User: My target is an HMA domain-containing protein from Pseudomonadota: MKSLHLALAVVGTLSAFPASAAEQRINIGVGELTCPTCSYTVAAAMRGVPSVEIIDFTEGEEFGTGTYIVAFDDEATDQDMIVEAIRATGYPADIVESGDS

The starting design is a 94-residue minibinder: PLELLKELSKKDLNGFFWQAEYYFVEAAKEGDFKEMREIAELYIEVLKENFDEISKKEKLRKLGHFRFMLEENKGFSEEYEEIYLRIMEEIENQ

Computed backbone of the complex, before any changes:
């Protein structure tokens, strides 16, 4: 028997949870993304860090730059682990503020 | 494209890496897993054959690109994952 009757009524009021506890989000600026697989490679490195989820990627104004929005569980992962995972692949990376652009 | 990539690897190493990466992404867009695998296998072979001629920074980048290629192919054999880890350790000890 498969769960074909997962027509669970969406409990409207409970679907709007307040902010997730433990979840953190940061913006990471990365440079030297000048090759066909560069941005994909950086993304793959971050996914190897526990709990990390890539929310968005936006190309920067300068050629070869971009900003990742990254979520993680601060009980499992320290933001420095994410930055160092990128740097370990040979790309410059820094945490940036004001990620709205 | 494998025959042209193999010839390029003997004439223009940087050109090989760029073109192999380009063709990998194109193969991935088309879901051509056979071509993706063949390109990735050549990619790591060329990196290993030319290891001493590639700077530490570029070794890290090329190895990272290979890791990405493995993940898109749902992991090759266990052999390639061991090769990745061994090369990474070697680079980090430089």

How does it sit on the target?

Model: All structures and binding outcomes here are computed, not measured. From binder helix 2, W18, E21 and Y22 gather around target P36, while V25 rests on target Y40. From binder helix 4, K57 and R61 pair with target E32, H65 reaches target T37, C38, T41 and Y91, and F68 lies against target T37 and Y40.

User: Binder H65 hydrogen-bonds to target T37, T41 and Y91, while binder R67 has no lasting contact. If H65Q and R67Y were made, would predicted binding suffer?

Model: Yes, it is predicted to suffer. Q65 keeps those hydrogen bonds but stops packing against target C38 and Y91, while binder Y67 and E71 settle against target A44. The histidine ring may supply a fit that hydrogen bonds alone cannot replace, though either change could be responsible.

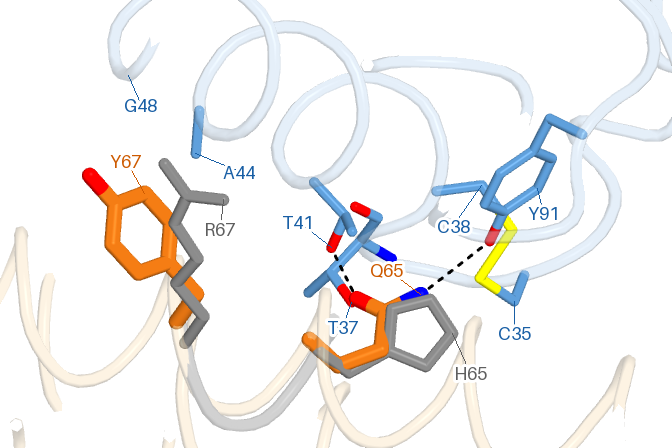
H65Q and R67Y near target T37, C38, T41, A44 and Y91, with old side chains gray, new ones orange and target residues blue. In every panel, a dashed line is a polar contact in that particular model; only those that persist from model to model count as bonds in the text.

User: Binder K57 forms a salt bridge with target E32, and binder E71 grazes target A44. What would you anticipate from K57E with E71S?

Model: A decline in predicted binding. E57 puts a negative charge beside target E32, and S71 makes no lasting contact. Turning attraction into repulsion is the likely cost.

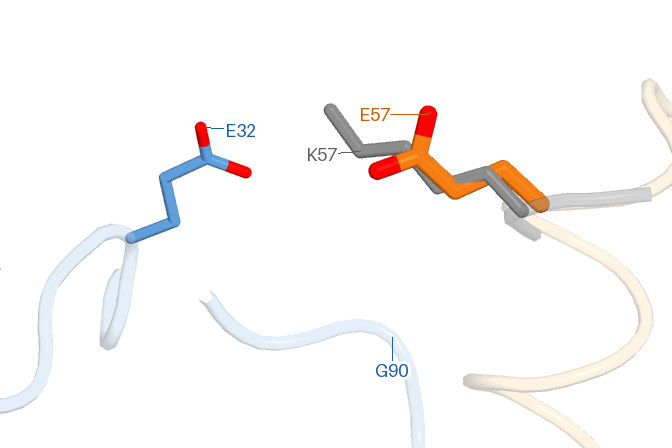
K57E beside target E32 and G90.

User: Binder R61 pairs with target E32, lies against G90 and Y91, and hydrogen-bonds to the target backbone at T89 and G90. Is the R61D, E71Y variant a stronger binder in the predictions?

Model: No, it is predicted to be far weaker. No reliable bound arrangement emerges, so its contacts are unknown. A short, acidic aspartate could both repel target E32 and leave the neighboring loop uncovered.

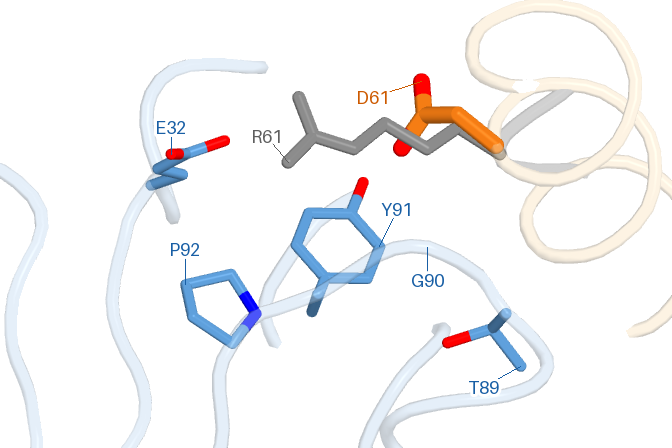
R61D, laid onto the earlier design's pose, near target E32, G90 and Y91.

User: Binder V25 touches target Y40, and binder F68 touches target T37 and Y40. Would swapping the running best for the V25M, F68L variant improve our hit?

Model: No, it is a predicted setback. L68 keeps the same partners, and M25 adds target T37, so the contacts alone don't explain it. Perhaps leucine covers this surface less well than a flat aromatic ring.

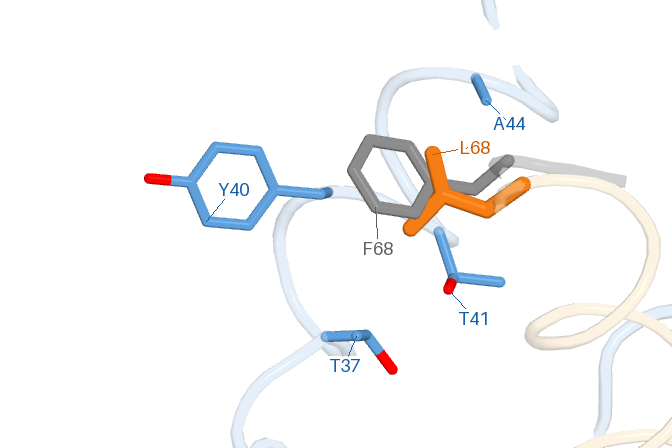
F68L beside target T37, Y40 and T41.

User: Binder E21 rests on target P36 and T37 and hydrogen-bonds to T37, while binder K57 holds its salt bridge. True or false: E21L with K57R would cost some predicted binding.

Model: True, the computed loss is large, and the binder cannot be placed with confidence. Arginine keeps the positive charge, whereas leucine's side chain cannot hydrogen-bond, which makes E21L the likelier culprit. The starting design remains the running best.

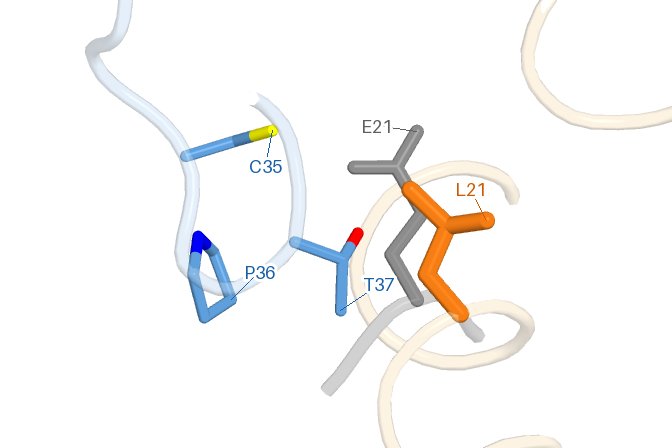
E21L near target C35, P36 and T37.

User: The next step pairs R61Q, at the arginine bridging to target E32, with E79K, at a helix 5 position lacking steady target contact. Is predicted binding diminished?

Model: No, it is predicted to be enhanced, and both changes enter the running best. Q61 trades the salt bridge for a hydrogen bond to target E32, while keeping the backbone bonds and the packing against target G90 and Y91. A smaller neutral amide may suit this loop better, although E79K could contribute indirectly.

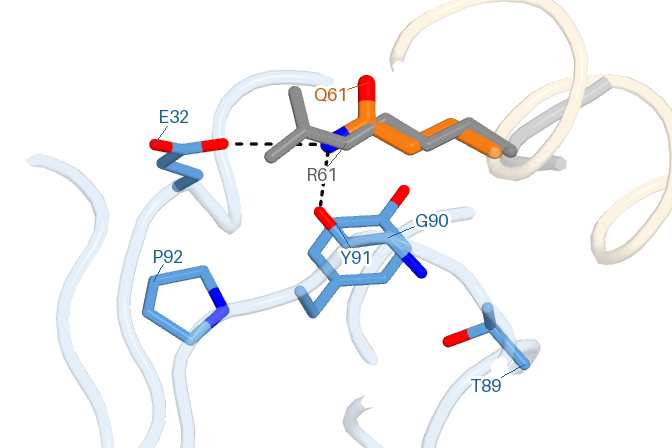
R61Q among target E32, T89, G90 and Y91.

User: Binder E21 now touches target C35, P36 and T37, and binder H65 hydrogen-bonds to target T37 and Y91. If E21D and H65N were made, would modelled binding suffer?

Model: Yes, it is expected to suffer badly. D21 still bonds to target T37 but no longer reaches C35. N65 bonds to target T37 and T41, giving up Y91 and the ring's packing. Binder W18 gains a hydrogen bond to the target's T34 backbone, while binder V25 leaves target Y40. Both replacements may be too small to fill their sites.

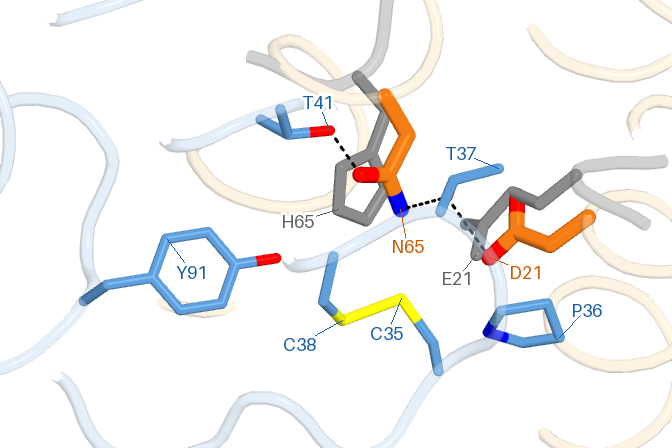
E21D and H65N near target C35, T37, T41 and Y91.

User: Binder P1 has no stable target contact, and binder G64 only brushes target T41. What outcome would you anticipate from P1M with G64A?

Model: An improvement in predicted binding, so both are carried forward. A64 nestles against target T89, while M1 stays out of the interface. Alanine's methyl group plausibly fills a small gap, and alanine generally stabilizes helices better than glycine, but this step doesn't separate the two changes.

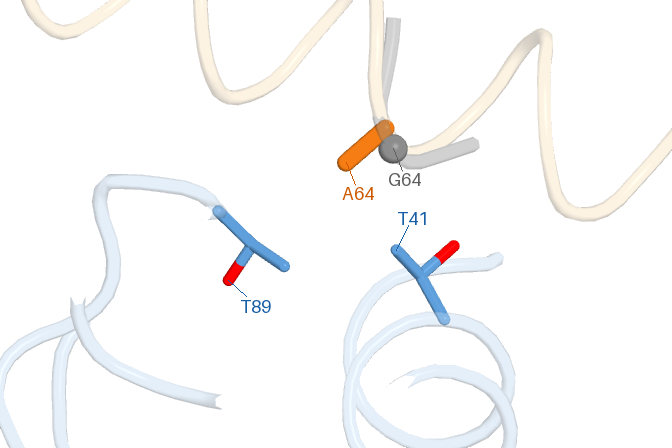
G64A near target T41 and T89.

User: Binder E21 still bonds to target T37, and binder K57 now touches target G90 as well as E32. Is the E21F, K57S variant predicted to bind more strongly?

Model: No, its computed binding is much weaker, with no dependable placement on the target. Phenylalanine brings bulk without a hydrogen-bonding group, and serine cannot form a salt bridge, so polar anchors on both helices are probably lost.

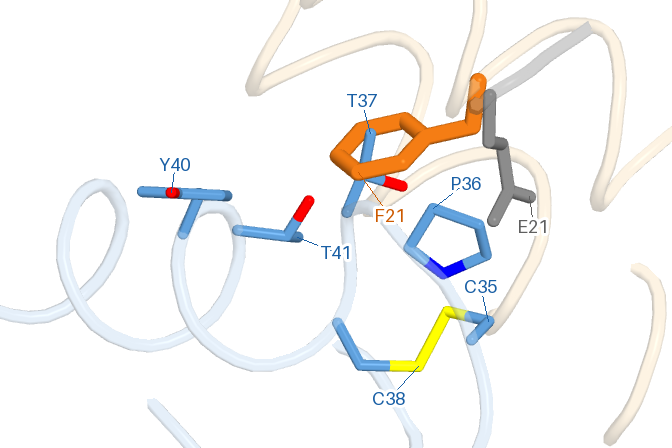
E21F, overlaid on the earlier design's pose, near target C35, P36 and T37.

User: Binder L4 makes no lasting target contact, while binder E21 lies along target C35, P36 and T37. Would swapping the running best for the L4F, E21Q variant improve our hit?

Model: Yes, it is a predicted improvement and becomes the running best. Q21 keeps glutamate's contacts and adds a hydrogen bond to the backbone of target T37, while F4 stays off the target. Binder K57 now packs against target E32, though binder Y22 leaves target P36 and binder H65 leaves target T37. An amide can both donate and accept hydrogen bonds and costs less to bury than a charge, which may explain the gain. L4F could also contribute.

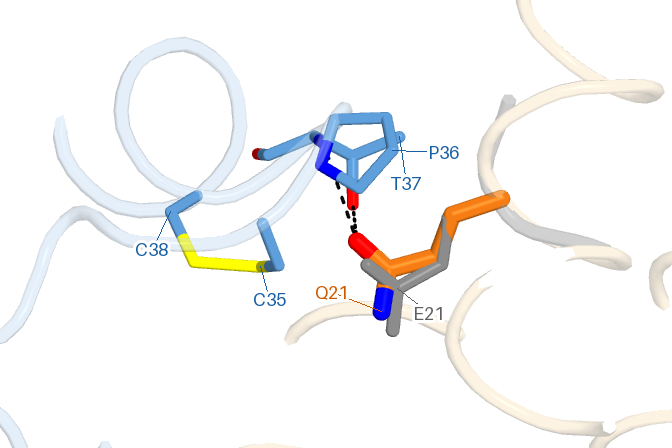
E21Q beside target C35, P36, T37 and C38.

User: Binder Q61 hydrogen-bonds to target E32, and binder A64 sits against target T89. True or false: reverting them with Q61R and A64G would cost some predicted binding.

Model: True, predicted binding is lost. R61 regains its salt bridge, but G64 merely skims target T41. Binder K57, L60 and F68 also lose packing against target E32, G90 and T41, respectively. Since binder M1 and K79 are still present, the Q61 and A64 pair appears to matter in its own right, perhaps by seating helix 4 more snugly.

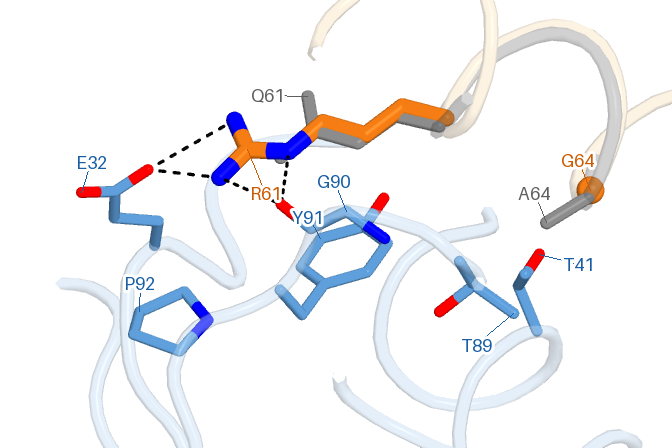
Q61R and A64G near target E32, T41, T89 and G90.

User: Binder Q61 lies against target G90 and Y91, and binder F68 covers target T37, Y40 and T41. Is modelled binding diminished in the Q61Y, F68S variant?

Model: Yes, it is greatly diminished in the prediction, which gives no trustworthy complex. Tyrosine may crowd the target loop, while serine would remove most of the surface that F68 offers. Either could account for the result.

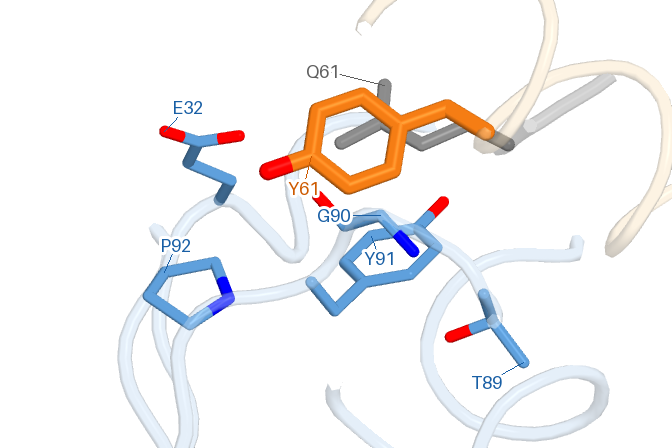
Q61Y, superimposed on the earlier design's pose, near target E32, G90 and Y91.

User: Binder L60 leans on target G90, and binder Q61 bonds to target E32, T89 and G90. If L60S and Q61H were made, would predicted binding suffer?

Model: Yes, a steep drop is predicted. S60 only grazes target A88 and T89. H61 keeps the contacts with target G90 and Y91 but loses the bonds to E32 and T89, and binder K57 stops packing against target E32 and G90. Together the changes seem to loosen the hold on these loops.

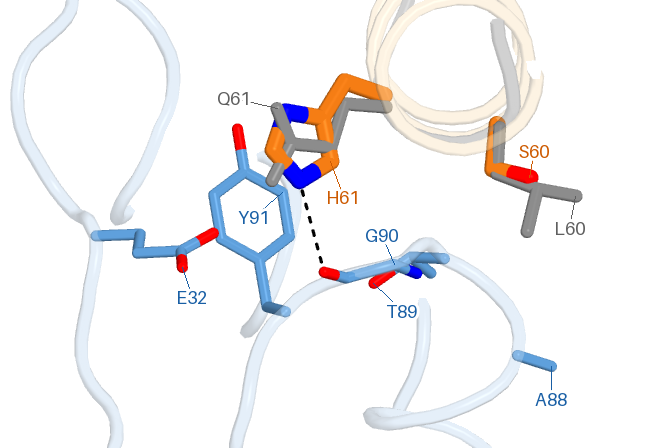
L60S and Q61H near target E32, A88, T89 and G90.

User: Binder Q21 bonds to both the side chain and backbone of target T37. Binder H65 touches target T41 and bonds to target Y91. What would you anticipate from Q21E with H65N?

Model: A decline in computed binding. E21 keeps its packing but loses the hydrogen bonds, and N65 bonds to target T37 and T41 instead of Y91. Binder Y22 regains target P36, while binder W18 slips off target C35. As with the earlier replacements of H65, bonds to the threonines may not make up for the ring, though Q21E could share the blame.

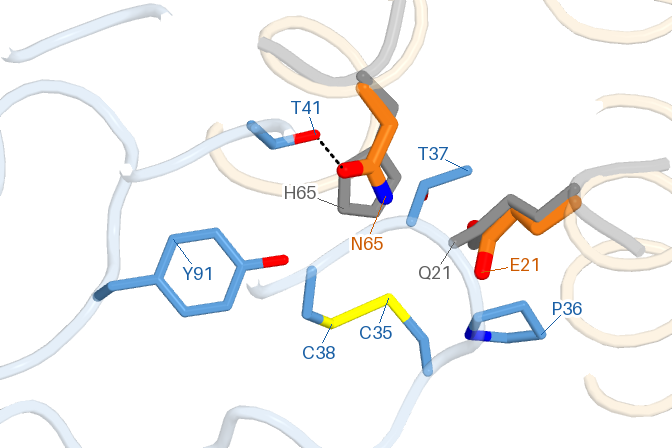
Q21E and H65N near target P36, T37, T41 and Y91.

User: Binder K57 pairs with target E32 and touches G90, while binder F68 spans target T37, Y40 and T41. Is the K57H, F68I variant expected to be a stronger binder?

Model: No, it is predicted to be far weaker. H57 still touches target G90 but offers E32 a hydrogen bond in place of the salt bridge, and I68 reaches only target Y40. A mostly neutral histidine and a compact, branched isoleucine probably sacrifice both charge pairing and coverage.

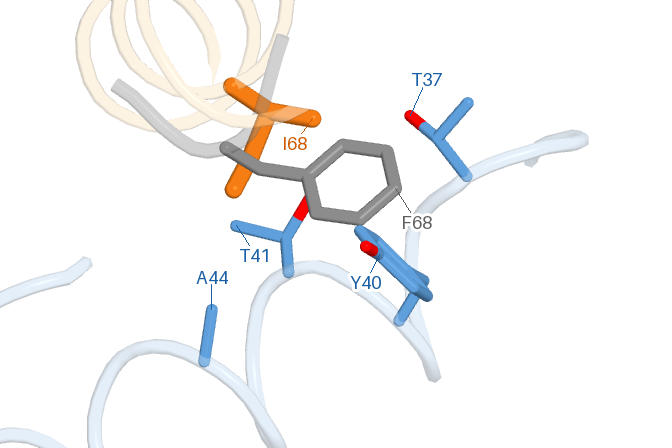
F68I beside target T37, Y40 and T41.

User: Binder W18 rests on target C35 and P36, next to where binder Q21 bonds to target T37. Would swapping the running best for the W18M, Q21E variant improve our hit?

Model: No, the predicted setback is large. M18 keeps the same partners, and E21 bonds to the side chain of target T37 but not its backbone. Binder Y22 and H65 regain target P36 and T37, respectively. These contacts hardly explain so large a drop, but losing tryptophan's broad face while restoring a charge may be costly.

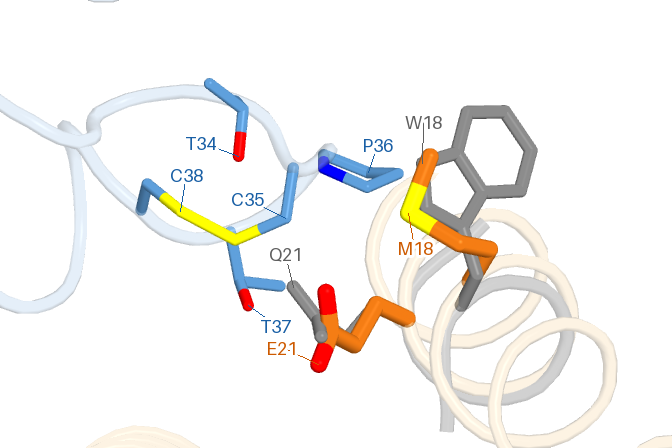
W18M and Q21E near target T34, C35, P36 and T37.

User: Binder A64 fits against target T89, and binder E71 lightly brushes target A44. True or false: A64L with E71R would cost some predicted binding.

Model: True, much of the predicted binding is lost, and no convincing bound position is found. The space that accepts alanine may be too tight for leucine, though the charge reversal at binder position 71 cannot be ruled out.

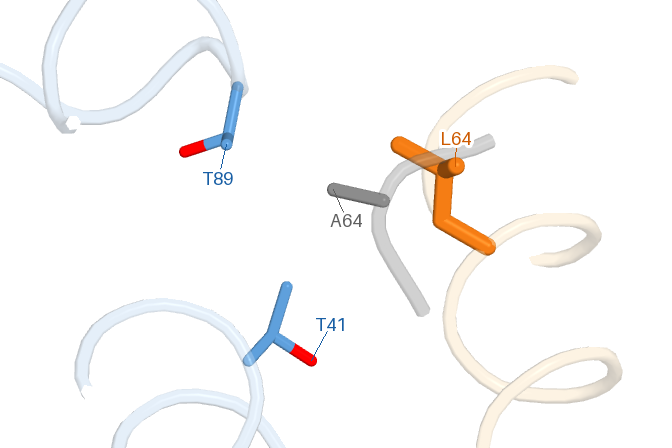
A64L near target T41 and T89.

User: Which design comes out best overall?

Model: The one carrying P1M, L4F, E21Q, R61Q, G64A and E79K. It is predicted to bind far better than the start, with a confidently modelled interface.

Its sequence is: MLEFLKELSKKDLNGFFWQAQYYFVEAAKEGDFKEMREIAELYIEVLKENFDEISKKEKLQKLAHFRFMLEENKGFSEKYEEIYLRIMEEIENQ

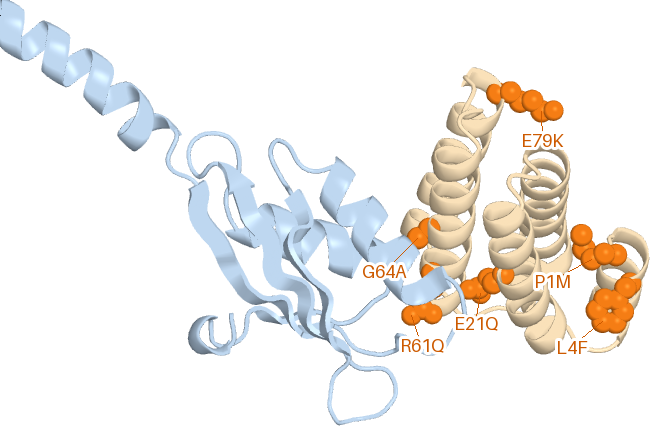
The whole final complex, with the target pale blue, the binder pale orange and side chains that differ from the start as orange spheres.

User: What does this target want from a binder?

Model: The changes came in pairs, so preferences at single positions are inferences. On binder helix 2, the predictions favor a broad aromatic W18 over target C35 and P36, and a neutral amide, Q21, hydrogen-bonding to target T37.

On binder helix 4, they favor a positive K57 beside target E32, a hydrophobic L60 against target G90, and Q61 linking target E32 with the backbone around G90. Further along, they favor a small A64 against target T89, the H65 ring between target T41 and Y91, and an aromatic F68 across target T37, Y40 and T41.

They disfavor acidic side chains facing target E32, hydrophobic or shortened ones at binder position 21, rings at 61, bulk at 64, and smaller replacements at 18, 60, 65 and 68.